Researcher: This site mixes greasy side chains with polar groups across strands, loops and helices, so a binder must cover the former while repaying the latter for any water they lose. The target is a CarD family transcriptional regulator from an Acidobacteriota bacterium.

Target: MSFRGKLRELIVALEFKKGDKIIYPNHGIGIIQDVITTTIAGMKQSLYRMHIYSNESTVMVPVGNIGEVGLRPIASKKEVDKLFRFLRDGSIDTYGDWKGRYQENSEKMRTGSITQVASVYKNLMLLSEHKPLSYRERKMLDRARYLIVSEVALVVDSTEEAAEKKLDRAVKISIKSALASSA

Starting minibinder, 64 residues: MTEEELIKFFVEIMYKYLKKKGIPVNKYIAIEINKDKESGKATIEFFADKDKLIGSFIINLKKQ

Here is the predicted structure of the unmutated complex.
Amino acid sequence: MSFRGKLRELIVALEFKKGDKIIYPNHGIGIIQDVITTTIAGMKQSLYRMHIYSNESTVMVPVGNIGEVGLRPIASKKEVDKLFRFLRDGSIDTYGDWKGRYQENSEKMRTGSITQVASVYKNLMLLSEHKPLSYRERKMLDRARYLIVSEVALVVDSTEEAAEKKLDRAVKISIKSALASSA
Amino acid sequence: MTEEELIKFFVEIMYKYLKKKGIPVNKYIAIEINKDKESGKATIEFFADKDKLIGSFIINLKKQ
């Protein structure tokens, strides 16, 4: 038995089906409605069709593009536990200037990773302690909060209010630690 | 034409365009469809990557 053969089995791309809940990066929770197989310009194309709850949009993604788009399943309870350990941690990523910071945060938001979104949230929450956020930064903060709260609430089967309170408590710990260290 | 038929039609047009331009469709397309209930219109947006819009259509969903 070769490790190459076993590794190929382990790296088989995620396969979604009707009814699966997923995360569409920067937009949040959606649900797979179906898989459309059609012939376009003489070539067979298969697309996921999904509904995105945050803006009630329909999104179609070719099945071969899910990695590029960053489409992923809902986090596990274990992943949420790890997320809250990260949220409470006093280490907060910072960047040299506003343009670099905004660009890095924008890229993190587009990854679809809940931990990367949490990193953005912590960064902007810390920044807001020192100065008012710009309009674009405030919009990004609000989106990061929505993305975390909505997914956490779904995973732990709680209200969004309960999930938001948990988020606030965790980040407050991180902010206090970060401010104490920089003083 | 039904909503489903209109959407398929515009998806096919965009795919033909991308193929003609030599752009790999499997790397560059997410298709977002947003409906405006008040106007009865839908916007179909095609993205080359997460933030790069390459085309859009506004279609009238009123039928019959």
């Amino acid at each position: 038995m070769s490790f190459r053969g076993k590794l190929r089995e382990l790296i088989v791309a995620l396969e979604f089906k009707k009814g699966d809940k997923i995360i569409y990066p920067n937009h949040g929770i959606g649900i797979i409605q179906d898989v459309i197989t059609t012939t376009i310009a003489g070539m067979k194309q298969s697309l996921y069709r999904m509904h995105i709850y945050s803006n009630e949009s329909t999104v179609m993604v070719p099945v071969g593009n899910i990695g590029e788009v960053g489409l992923r399943p809902i986090a596990s309870k274990k992943e949420v536990d790890k997320l809250f350990r990260f949220l409470r941690d006093g280490s907060i990523d910072t960047y040299g200037d506003w343009k670099g910071r905004y660009q890095e945060n924008s890229e993190k938001m587009r990854t679809g990773s809940i931990t990367q979104v949490a990193s953005v949230y912590k960064n902007l929450m810390l920044l807001s302690e020192h100065k008012p956020l710009s309009y674009r930064e405030r919009k990004m903060l609000d989106r990061a909060r929505y993305l975390i709260v909505s997914e956490v609430a779904l995973v732990v089967d709680s209200t969004e209010e309960a999930a938001e309170k948990k988020l606030d408590r965790a980040v407050k710990i991180s902010i206090k630690s970060a401010l104490a260290s920089s003083a | 034409m039904t909503e489903e038929e209109l959407i398929k039609f515009f998806v096919e047009i965009m795919y033909k365009y991308l193929k003609k331009k030599g752009i790999p469709v499997n790397k560059y397309i997410a298709i977002e469809i947003n409906k405006d209930k008040e106007s009865g219109k839908a916007t179909i947006e095609f993205f080359a990557d997460k933030d790069k819009l390459i085309g859009s259509f506004i279609i009238n969903l009123k039928k019959q």

Modeller: All the structures and outcomes here are computed predictions of the interface, not measurements.

Researcher: Would a mutant with Ile7Val and Asn26Ser bind better or worse than the starting design?

Modeller: About the same, by prediction, so neither is kept. Valine in the binder's first helix still rests against target Met60. The binder's loop position 26 gives up a hydrogen bond to target Asn65's backbone, with no evident net cost.

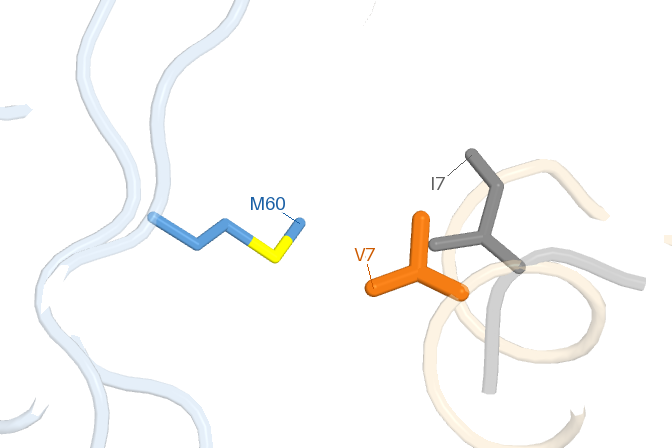
Ile7Val beside Met60, with the old side chain gray, the new one orange and target residues blue. In every panel, a dashed line is a polar contact in that particular model; some don't hold up in repeat predictions, and the text doesn't count them.

Researcher: Do Ile29Arg and Glu32Asn help or hurt?

Modeller: They are predicted to hurt. On the binder's first strand, Ile29 grazes target Pro62 and Asn65, while Glu32 packs and hydrogen-bonds with target Tyr24. The mutant cannot be placed reliably, so the cause is uncertain.

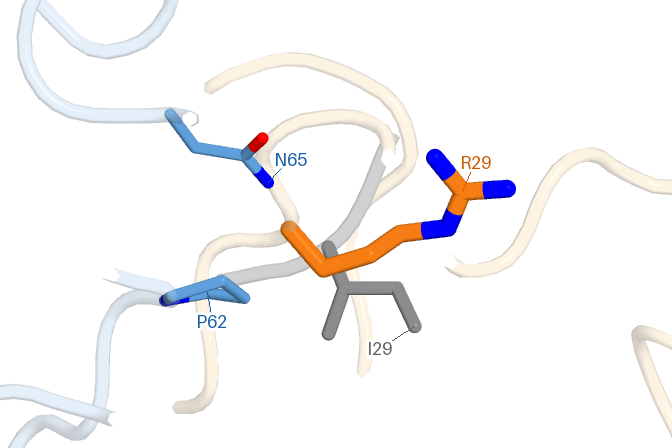
Ile29Arg near target Pro62 and Asn65, overlaid on the earlier design's pose.

Researcher: How does Asp51Glu rank against the running best?

Modeller: Level in predicted binding. The binder's loop aspartate only brushes target Arg110, whereas the longer glutamate packs against it and forms a salt bridge. Competition from water may cancel the gain.

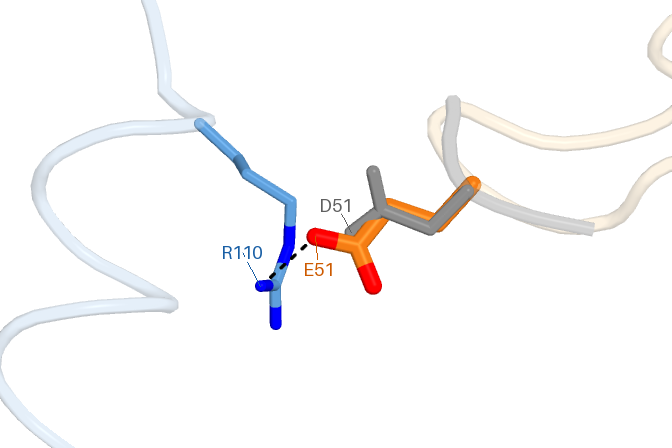
Asp51Glu with target Arg110.

Researcher: What is the effect of Asn34Leu?

Modeller: Neutral, with predicted binding unaltered. Asn34, on the binder's first strand, skims target Asn55 and Ser57. Leucine settles against Ser57, but a small polar partner probably offers it little hydrophobic surface.

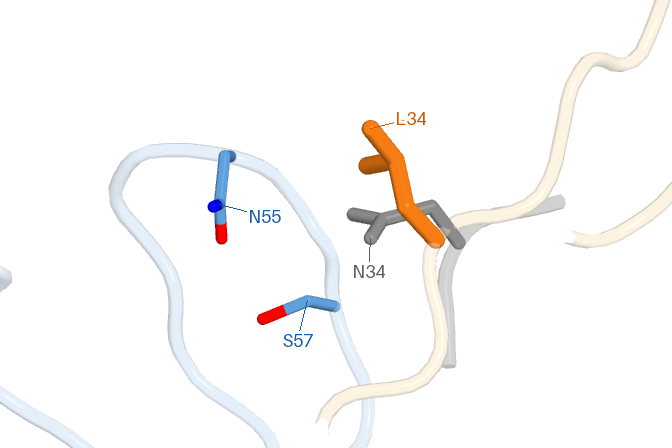
Asn34Leu near target Asn55 and Ser57.

Researcher: How do Ile33Trp and Lys50Ala affect the binder?

Modeller: The mutant probably matches the running best, which remains the starting design. Tryptophan retains the packing and backbone hydrogen bonding to target Thr58, as suits a strand pairing made through the main chain. Alanine, like lysine, touches target Arg110.

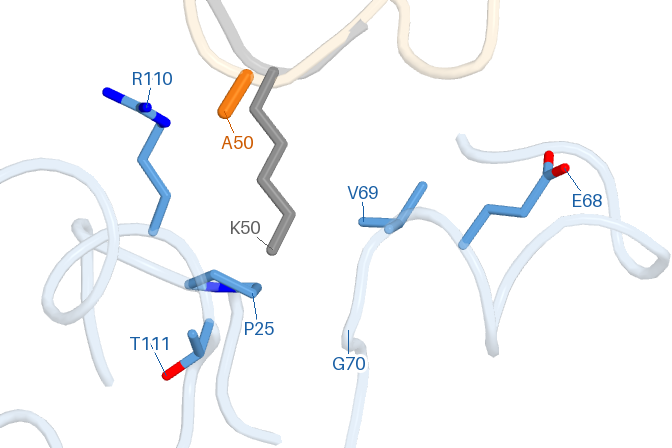
Lys50Ala with target residues including Glu68, Val69 and Arg110.

Researcher: Would Ile7Ser bind better or worse?

Modeller: Far better, by prediction, and it becomes the running best. Serine keeps isoleucine's contact with target Met60, adds Ile36 and hydrogen-bonds to target Arg49. Binder Glu4 now reaches target Ile36, and binder Tyr28 meets target Gln45 and Leu47. Since valine was neutral, a still smaller, polar residue may be what lets the helix seat differently.

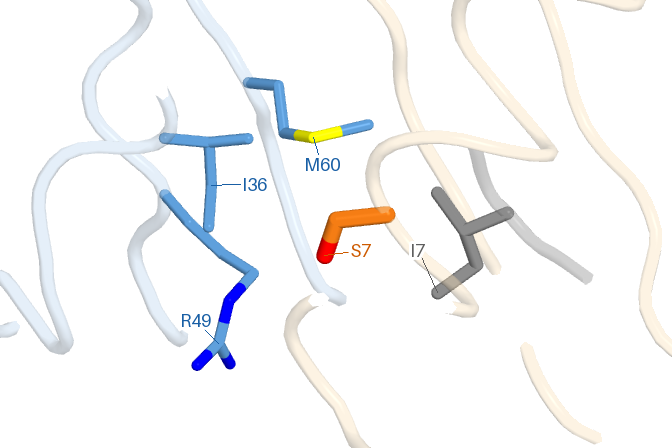
Ile7Ser among target Ile36, Arg49 and Met60, with the old binder laid onto the new pose.

Researcher: Do Tyr15Phe and Ile29Pro help or hurt?

Modeller: They are predicted to hurt badly. In the running best, the binder's helical Tyr15 lies against target Ile40 and Ala41, and its Ile29 against Asn65, Glu68 and Val69. No trustworthy pose emerges for the mutant. Proline may distort the strand, though the missing tyrosine hydroxyl could also matter.

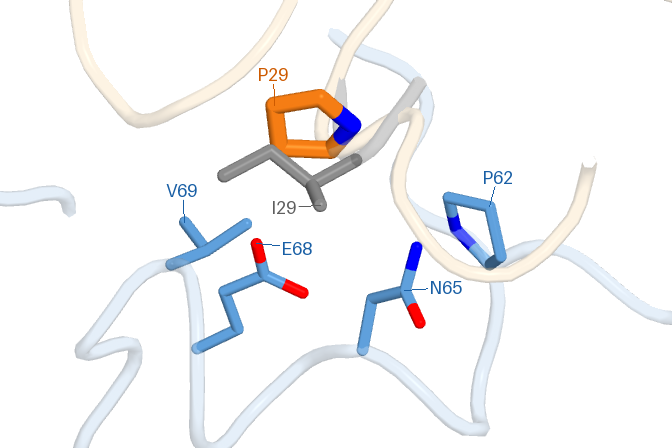
Ile29Pro near target Pro62, Asn65, Glu68 and Val69.

Researcher: Where does a mutant with Val11Ile and Asp49Pro rank?

Modeller: Above the running best in predicted binding, so both carry forward. In the helix, isoleucine keeps valine's contacts with target Ile40, Leu47 and Met60 and extends to Thr38. On the binder's second strand, proline removes a negative charge near target Glu68 and packs against it. Fuller packing, less repulsion or both may outweigh the contacts lost, including binder Asp51's salt bridge to target Arg110.

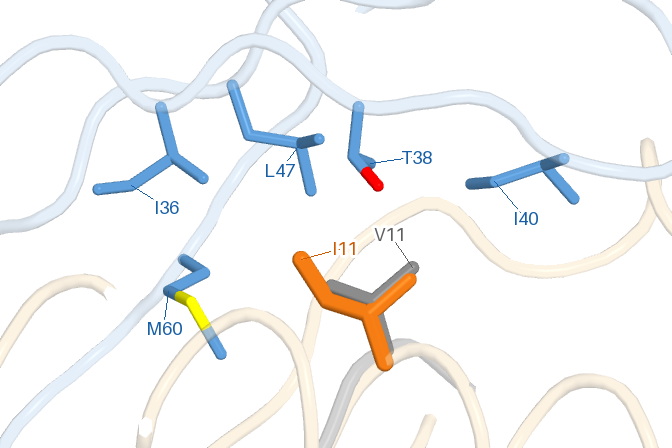
Val11Ile among target Ile36, Thr38, Ile40, Leu47 and Met60.

Researcher: What is the effect of Asn26Ser with Ile44Val?

Modeller: Favourable: predicted binding improves, and both join the running best. Neither the loop position nor the second-strand position touches the target consistently, before or after, and binder Tyr28 loses a hydrogen bond to target Asn65's backbone. The contacts don't explain this gain.

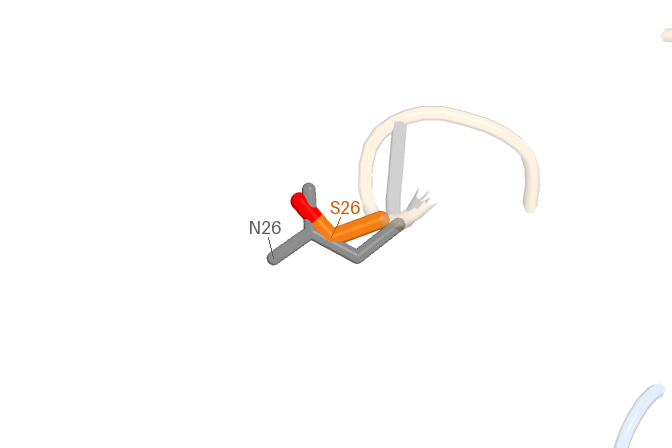
Asn26Ser, with no target residue close enough to draw.

Researcher: How do Ala30Pro and Glu32Leu affect the binder?

Modeller: The mutant probably underperforms the running best by a wide margin. Ala30 only skirts the target, whereas proline presses on target Val61 and Val69. Leucine trades glutamate's hold on target Tyr24 for Ser57 and Val59. Binder Lys8 and Ile29 also lose contacts, suggesting a wider disturbance.

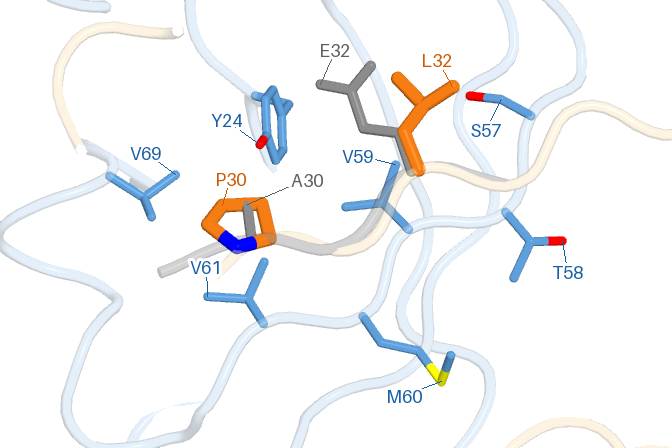
Ala30Pro and Glu32Leu near target Tyr24, Ser57, Val59, Val61 and Val69.

Researcher: Would Lys8Gly with Ile33Met bind better or worse?

Modeller: Far worse, by prediction. The binder's Lys8 lies across target Ile36 and Thr38 and hydrogen-bonds to Thr37's backbone. Glycine loses all that and may loosen the helix. Methionine preserves the pairing with target Thr58, so glycine is the likelier cause, though it isn't isolated.

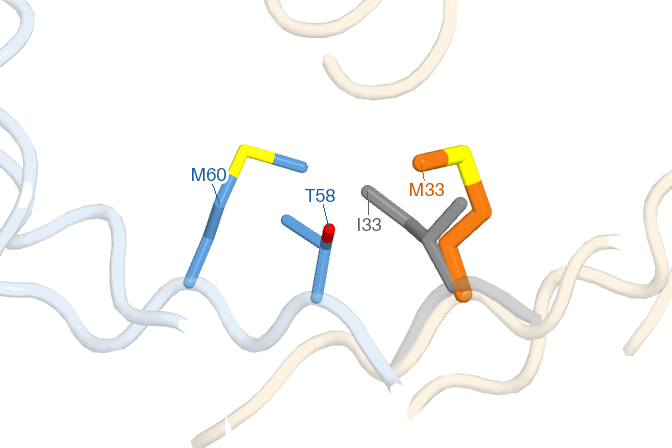
Ile33Met beside target Thr58 and Met60.

Researcher: Do Tyr15Trp and Glu32Met help or hurt?

Modeller: They are predicted to hurt. Tryptophan covers target Ile40 and Ala41 as tyrosine does. Methionine touches target His27, Ser57 and Val59 but abandons Tyr24, and that packing may not repay the lost hydrogen bond.

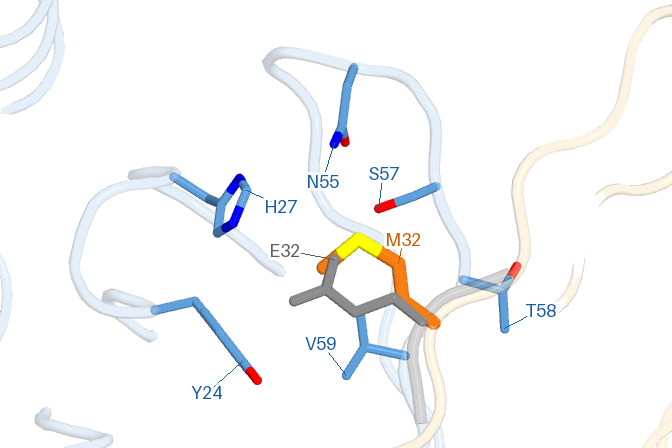
Glu32Met near target Tyr24, His27, Ser57 and Val59.

Researcher: How does a mutant with Lys8Tyr and Tyr28Ser rank?

Modeller: Far below the running best in predicted binding. Tyr8 still meets target Thr37 and Thr38 but misses Ile36. In the binder's loop, serine gives up the ring's packing on target Leu47 and Pro62 and merely grazes Asn65. Either loss of hydrophobic cover could be responsible.

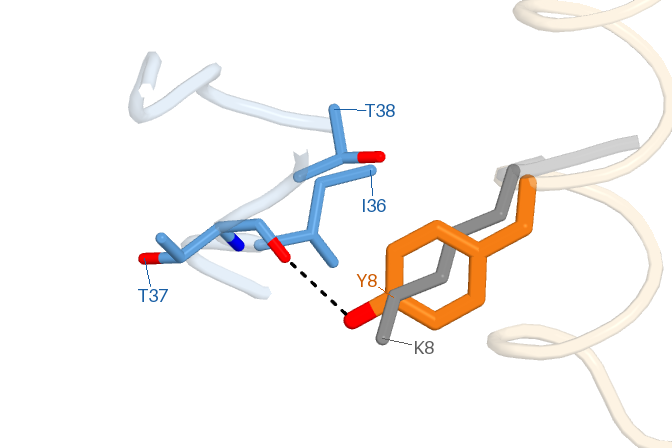
Lys8Tyr beside target Ile36, Thr37 and Thr38.

Researcher: What is the effect of Ala30Val?

Modeller: Strongly unfavourable: predicted binding suffers. Alanine lightly touches target Tyr24, Met60 and Val61. Valine packs on Val61, but binder Tyr28 leaves target Pro62 and binder Ile29 leaves Glu68. The extra bulk seems to wedge its neighbours away, which would fit the proline mutant too.

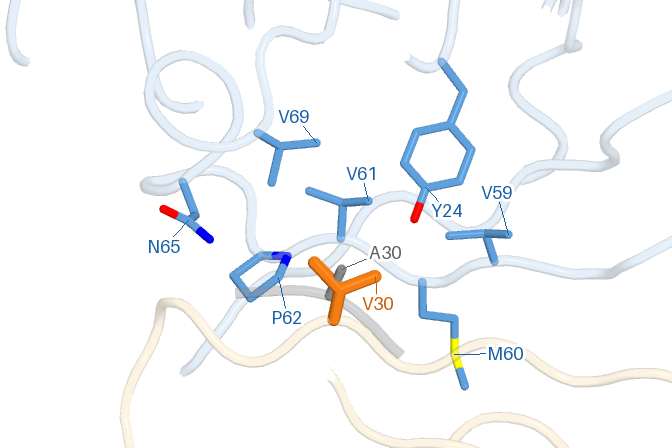
Ala30Val among target Tyr24, Met60, Val61 and Pro62.

Researcher: How do Ile29Val and Glu32Asp affect the binder?

Modeller: The mutant probably underperforms the running best. Valine keeps target Asn65 and Val69 but loses Glu68. Aspartate preserves the charge yet hydrogen-bonds to target Ser57 instead of Tyr24. Both side chains are shorter, suggesting that reach matters at one position or both.

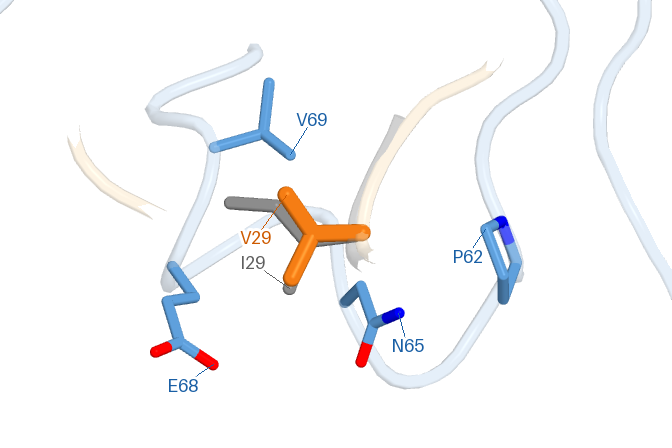
Ile29Val near target Asn65, Glu68 and Val69.

Researcher: Would Lys8Leu with Ile29Gly bind better or worse?

Modeller: Far worse, by prediction. Leucine maintains packing on target Ile36 and Thr38 but cannot supply lysine's hydrogen bond to Thr37. Glycine forfeits isoleucine's packing on target Asn65, Glu68 and Val69, leaving only glancing contacts. Either could contribute.

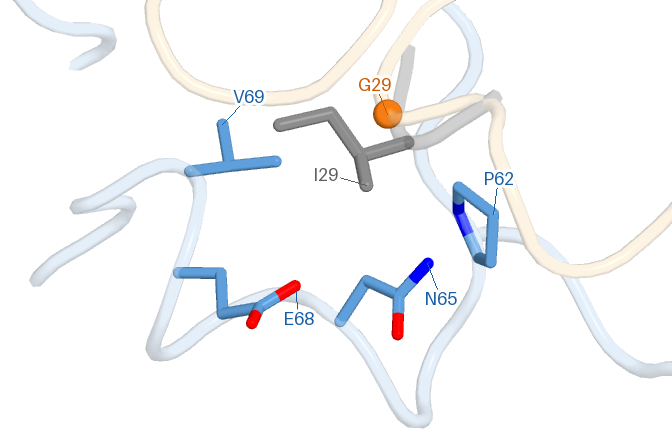
Ile29Gly near target Pro62, Asn65, Glu68 and Val69.

Researcher: Which design is best overall?

Modeller: The one carrying Ile7Ser, Val11Ile, Asn26Ser, Ile44Val and Asp49Pro. It has a confidently modelled interface and is predicted to bind far better than the start.

Final sequence: MTEEELSKFFIEIMYKYLKKKGIPVSKYIAIEINKDKESGKATVEFFAPKDKLIGSFIINLKKQ

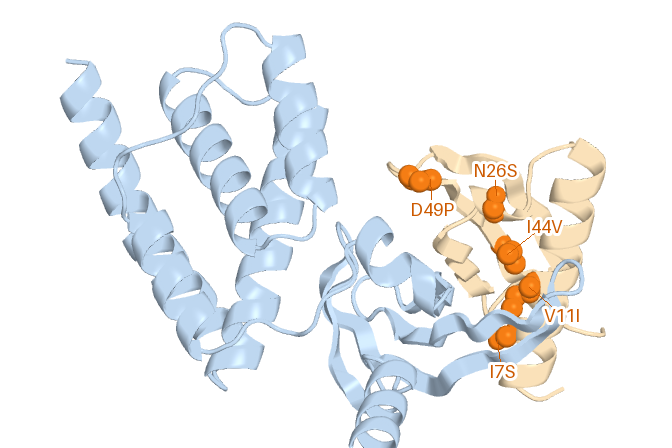
The final complex, with the target pale blue, the binder pale orange and side chains that differ from the start as orange spheres.

Researcher: What does this target want from a binder?

Modeller: The predictions favour a strand and a helix working together. Binder Ile31 and Ile33 pair through their backbones with target Met60 and Thr58. The helix does best with a small serine at 7, isoleucine at 11 against target Ile40, Leu47 and Met60, and Tyr15 over Ile40 and Ala41. Ser7's hydrogen bond to target Arg49 is absent from the final design, so its size may matter more than that bond.

They also favour keeping binder Lys8 for packing and hydrogen bonding, aromatic Tyr28 over target Leu47 and Pro62, hydrophobic Ile29 against Val69, long polar Glu32 reaching Tyr24, and an uncharged residue at 49 beside Glu68. Those preferences are less certain because they come from paired replacements.

The clearest thing to avoid is bulk at binder position 30. Proline in the first strand and glycine at 8 or 29 also look risky, while extra contact with target Ser57 or Arg110 brings no predicted gain by itself.